# Substitutions in a minibinder against a putative heme degradation protein

The target is a putative heme degradation protein.

Target sequence: MDAASESTADVTESIRDYFQKDRSRMTMMAARKFGVTEKSVVDALVGQWPIVRLREGVFRELLEALPALGTMRVFVRSRAAVIESVGTFGGFSDAGPFFNVQTDTLDMHILHEEIADIFAVEKWGHDTTTATYSFQFFDHSGDAAFKAFLWESFPDVPKETIEAFHTLAKRLSADAD

Starting binder sequence: MLKLNFDPEKANVSMYFAFLMFDKVIDENPDEIDDAIYDEIDRFLAEVFDVYVERLREEREKR

Every structure and binding outcome described here is a computational prediction, not a measurement.

## Trial 1: Asp23→Glu

Asp23, in the binder's first helix, forms salt bridges with target Arg32 and Arg77. Lengthening it to glutamate leaves predicted affinity about the same. Glu23 keeps these bridges and rests against Arg32, so the preserved charge probably explains the similar result. The starting design remains the parent sequence.

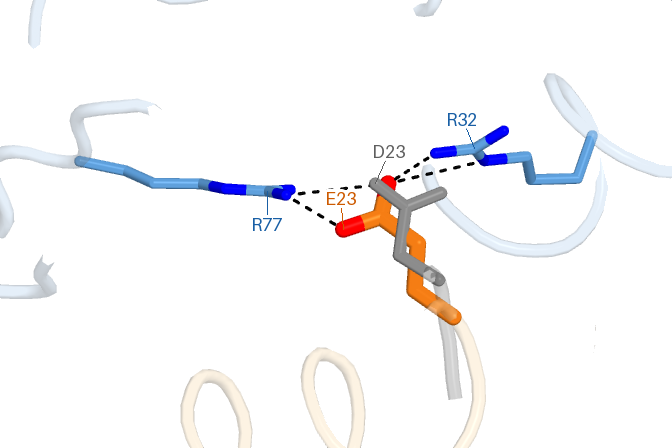
Asp23→Glu beside target Arg32 and Arg77, with the old side chain gray, the new one orange and target residues blue. Dashes in these pictures mark polar contacts in a single prediction; only those that persist from model to model count as bonds in the text.

## Trial 2: Tyr38→Gly

Tyr38, in the binder's second helix, lies against target Met29, Arg32 and Lys33. With glycine here, the modelled interaction gets weaker, and the substitution is dropped. The variant cannot be placed reliably on the target, but losing the ring presumably removes packing, and glycine may also loosen the helix.

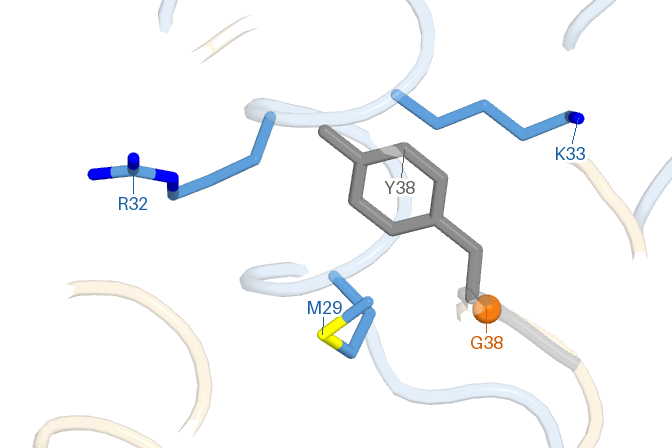
Tyr38→Gly with target Met29, Arg32 and Lys33.

## Trial 3: Arg60→Lys

Near the binder's C-terminus, Arg60 donates a hydrogen bond to the backbone of target Ser153. By the score, lysine is roughly equivalent. Lys60 bonds to the backbone of target Ser153 and Phe154, suggesting that either long donor serves this loop. The parent sequence keeps arginine.

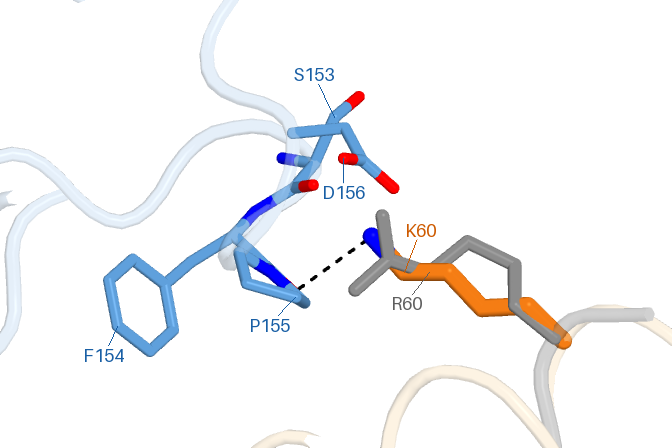
Arg60→Lys beside target Ser153, Phe154, Pro155 and Asp156.

## Trial 4: Tyr16→Phe

Binder Tyr16, in the first helix, sits among target Met28, Phe75, Val82, Lys147 and Phe149 and hydrogen-bonds to Lys147. Removing its hydroxyl is expected neither to help nor to hurt. Phe16 loses contact with Met28 and Lys147 but picks up target Glu84, and these changes may offset each other. Tyrosine stays.

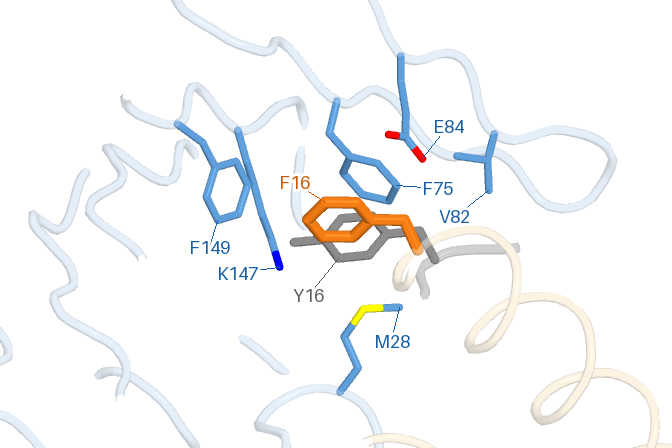
Tyr16→Phe among target Met28, Phe75, Val82, Glu84, Lys147 and Phe149.

## Trial 5: Met15→Pro

Met15 opens the binder's first helix and leans on target Met26. With proline, predicted affinity rises sharply, and this variant becomes the parent sequence.

Pro15 only grazes Met26, but other contacts shift. Binder Phe19 trades target Arg77 for Met26, while binder Leu20 reaches Arg77. Proline is often well suited to the start of a helix, so it may steady the backbone and help seat its neighbours.

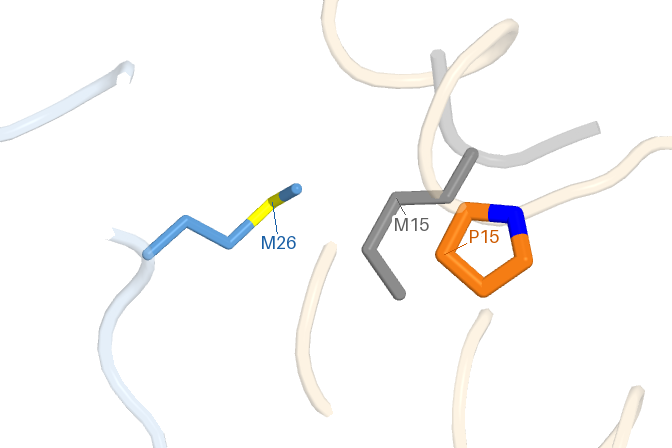
Met15→Pro next to target Met26.

## Trial 6: Tyr38→Leu

In the new parent sequence, Tyr38 contacts target Met29 and Lys33. The leucine variant is less likely to bind, by the model, and is set aside. Leu38 touches the same residues, but binder Asp39 and Asp42 lose their salt bridges to target Arg25. Taken with the glycine result, this suggests that a broad ring helps position the second helix.

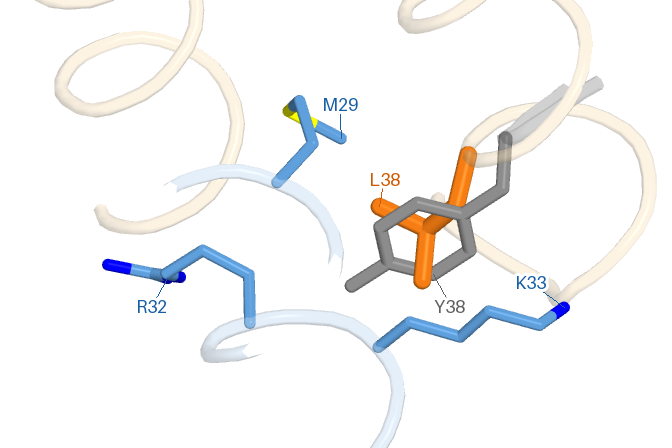
Tyr38→Leu with target Met29, Arg32 and Lys33.

## Trial 7: Asp23→Leu

Binder Asp23 rests on target Arg32 and pairs its charge with Arg32 and Arg77. Leucine is expected to hurt binding and is not kept. Leu23 still lies against Arg32 but cannot form salt bridges, so packing alone appears a poor replacement for a carboxylate between these arginines.

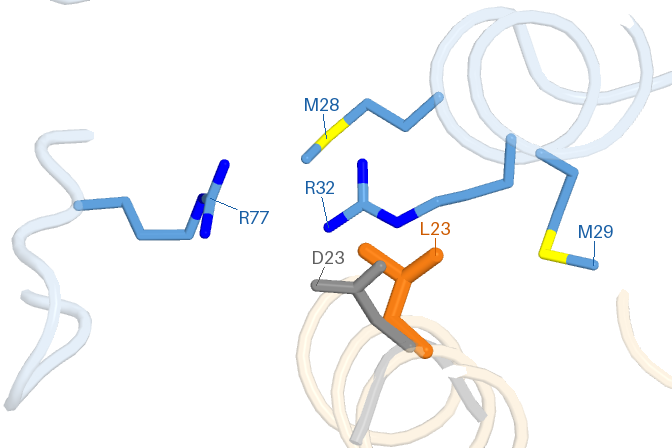
Asp23→Leu near target Met28, Met29, Arg32 and Arg77.

## Trial 8: Phe49→Leu

Phe49, in the binder's second helix, covers target Gly125, Thr130 and Thr132. Predicted affinity falls with leucine, so phenylalanine is retained. Leu49 merely brushes Gly125, and is probably too small to span the patch that the ring covers.

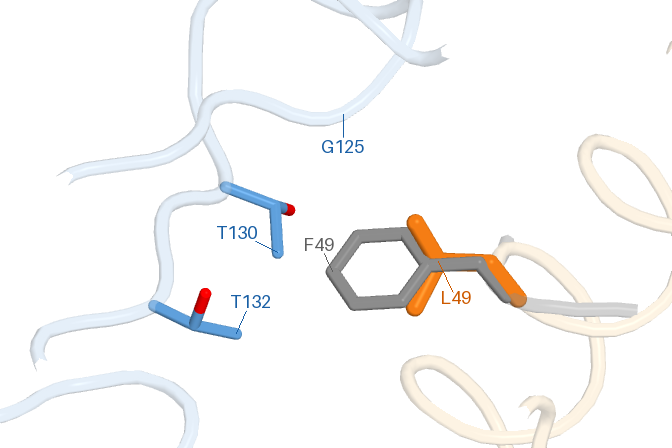
Phe49→Leu with target Gly125, Thr130 and Thr132.

## Trial 9: Asp23→Tyr and Phe49→Asn

Binder Asp23 bridges to target Arg32 and Arg77, while binder Phe49 lies over target Gly125, Thr130 and Thr132. The double variant is far inferior by the score and is discarded. No dependable bound arrangement emerges. Losing the charge and the nonpolar packing together is a plausible cause, though the share of each substitution is unknown.

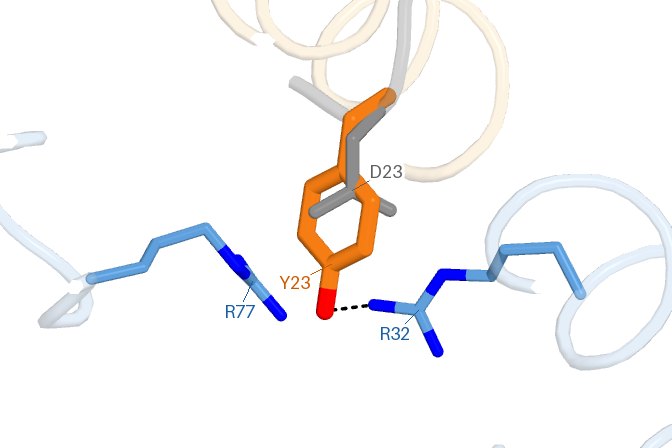
Asp23→Tyr, one of the paired substitutions, with target Arg32 and Arg77.

## Trial 10: Asp23→Glu

Binder Asp23, still paired with target Arg32 and Arg77, is changed to glutamate with Pro15 now present. The modelled interaction gets stronger, and Glu23 enters the parent sequence.

Glu23 has the same partners as aspartate, so the contacts do not explain the gain. Since this substitution is neutral in trial 1, Pro15 may position the helix in a way that suits the longer side chain.

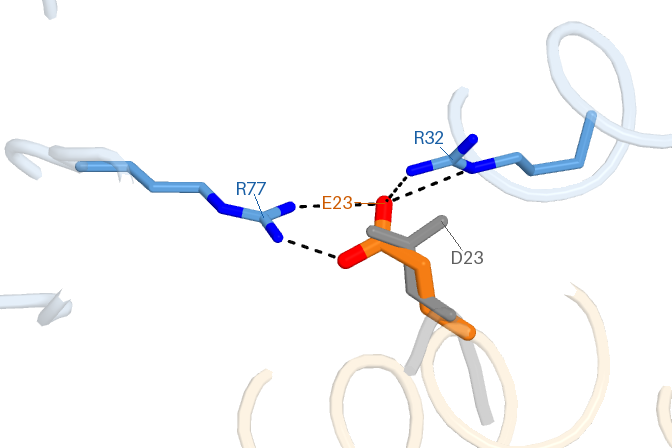
Asp23→Glu with target Arg32 and Arg77.

## Trial 11: Ser14→Thr and Glu23→Thr

Binder Ser14, in the loop before the first helix, hydrogen-bonds to target Glu84, and binder Glu23 bridges to target Arg32 and Arg77. With threonine at both positions, predicted affinity falls, and neither is adopted. Thr14 preserves the hydrogen bond, whereas Thr23 touches Arg32 without any salt bridge. The missing charge is the likelier cause, although neither substitution is tested alone.

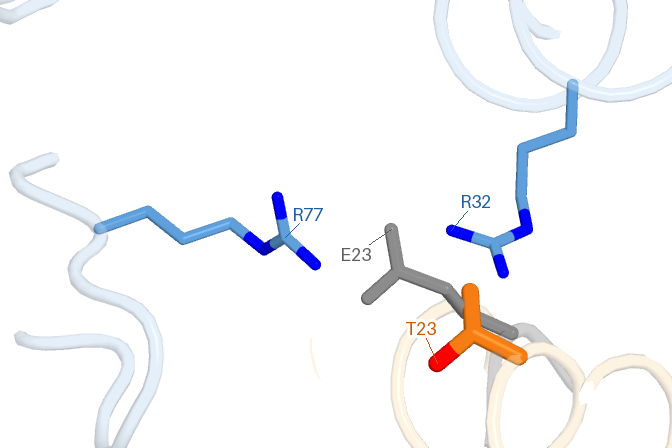
Glu23→Thr, one of the paired substitutions, with target Arg32 and Arg77.

## Trial 12: Arg57→Met

Late in the binder's second helix, Arg57 lies along target Pro155 and forms a salt bridge with target Asp156. Methionine makes the modelled interaction much weaker. Met57 still meets Pro155, which points to the lost charge pair as the reason. Arginine stays.

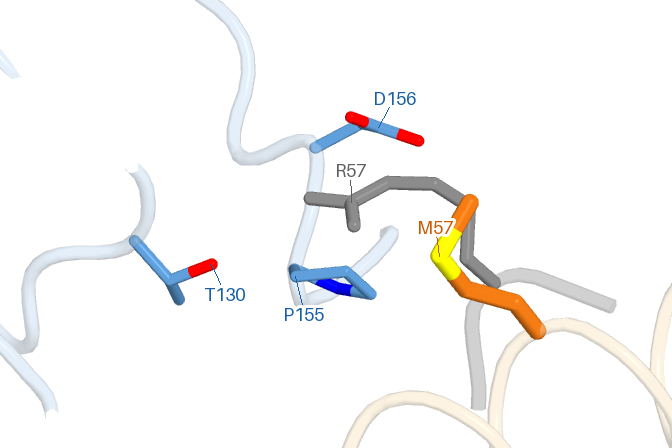
Arg57→Met near target Thr130, Pro155 and Asp156.

## Trial 13: Leu56→Val

Binder Leu56, also in the second helix, nestles against target Trp151 and Phe154. Predicted affinity hardly moves with valine. Val56 reaches the same rings, so a smaller hydrophobic side chain seems sufficient. The parent sequence is unchanged.

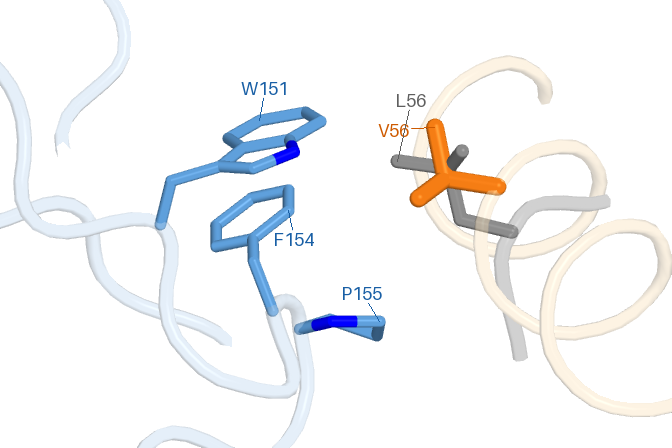
Leu56→Val with target Trp151, Phe154 and Pro155.

## Trial 14: Asp39→Ile

Asp39, early in the binder's second helix, forms a salt bridge with target Arg25. The isoleucine variant is inferior by the score and is not carried forward. Ile39 makes only glancing contact with target Tyr18 and Arg25, and binder Asp42 also loses its bridge to Arg25. The aspartates may work together to hold that arginine.

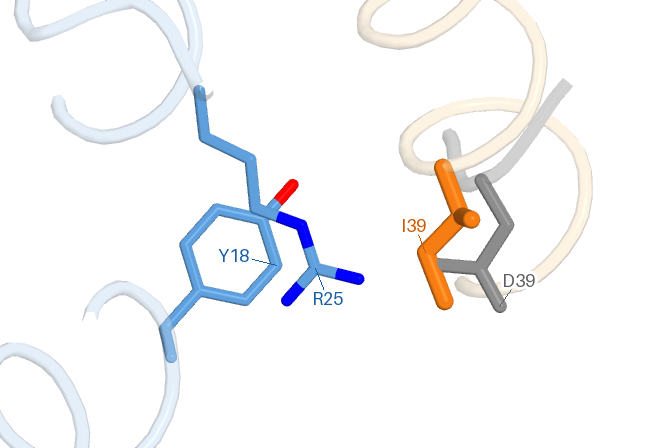
Asp39→Ile beside target Tyr18 and Arg25.

## Trial 15: Phe17→Gly and Leu56→Val

Binder Phe17, in the first helix, has no consistent contact with the target, while binder Leu56 touches target Trp151 and Phe154. By the model, the double variant is more likely to bind, and it becomes the parent sequence.

Val56 keeps the same partners, and Gly17 skims target Val82 and Glu84. Neighbouring binder Tyr16 gains packing against target Met26 and Phe149 and a hydrogen bond to target Lys147. Because Val56 alone is neutral in trial 13, the gain seems to need Gly17, perhaps because removing a bulky ring lets Tyr16 settle in.

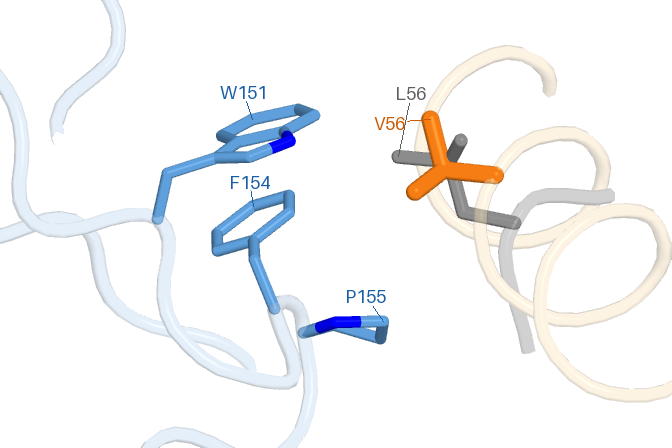
Leu56→Val, one of the paired substitutions, with target Trp151, Phe154 and Pro155.

## Trial 16: Tyr16→Phe

Binder Tyr16 now contacts target Met26, Met28, Phe75, Val82 and Phe149, and both touches and hydrogen-bonds to target Lys147. With phenylalanine, predicted affinity rises, and the substitution is kept.

Phe16 gives up Lys147, adds target Glu84 and retains the rest, including Met28, which it loses in trial 4. The intervening substitutions may seat the ring so that this largely nonpolar pocket suits it better without a hydroxyl.

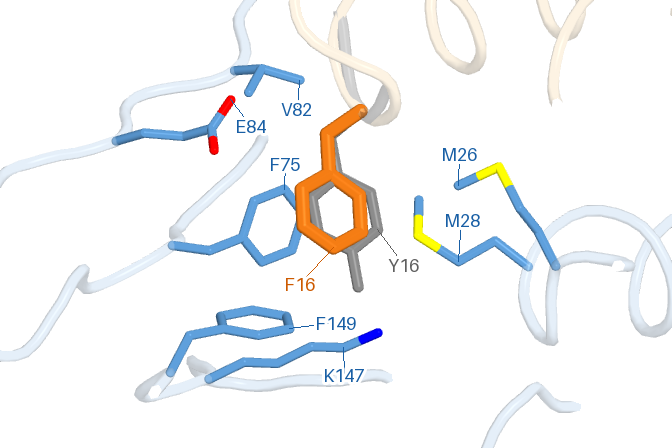
Tyr16→Phe among target Met26, Met28, Phe75, Val82, Glu84, Lys147 and Phe149.

## The best design and what the target wants

The variant from trial 16 is the best overall, far superior to the start by the score. It carries Met15→Pro, Tyr16→Phe, Phe17→Gly, Asp23→Glu and Leu56→Val.

Final binder sequence: MLKLNFDPEKANVSPFGAFLMFEKVIDENPDEIDDAIYDEIDRFLAEVFDVYVERVREEREKR

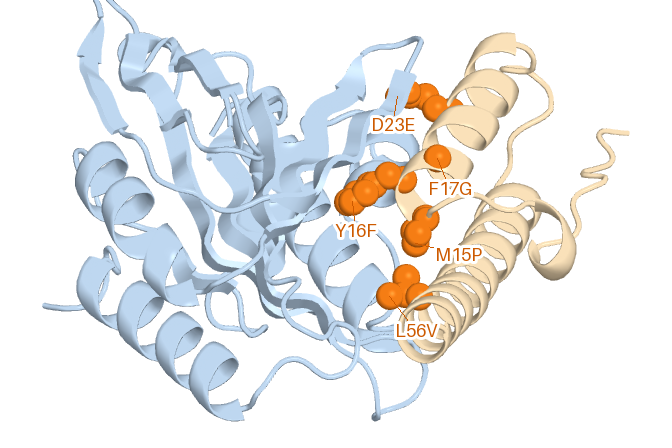
The whole final complex, with the target pale blue, the binder pale orange and side chains that differ from the start as orange spheres.

In the binder's first helix, the predictions favor Pro15 and Gly17 flanking Phe16, whose ring occupies the pocket around target Met28, Phe75 and Phe149. Binder position 23 calls for an acid facing target Arg32 and Arg77, preferably glutamate once Pro15 is present.

In the second helix, they favor aromatic rings at binder position 38, against target Met29 and Lys33, and position 49, over target Thr130 and Thr132. They also favor matched charges, with binder Asp39 facing target Arg25 and especially binder Arg57 facing target Asp156. Binder position 56 accepts leucine or valine, and position 60 arginine or lysine.

The predictions argue against neutralizing binder positions 23, 39 and 57 or replacing the rings at 38 and 49 with smaller side chains. They also suggest retesting conservative substitutions after nearby residues change, since Glu23 and Phe16 are each neutral in one background and expected to help in another.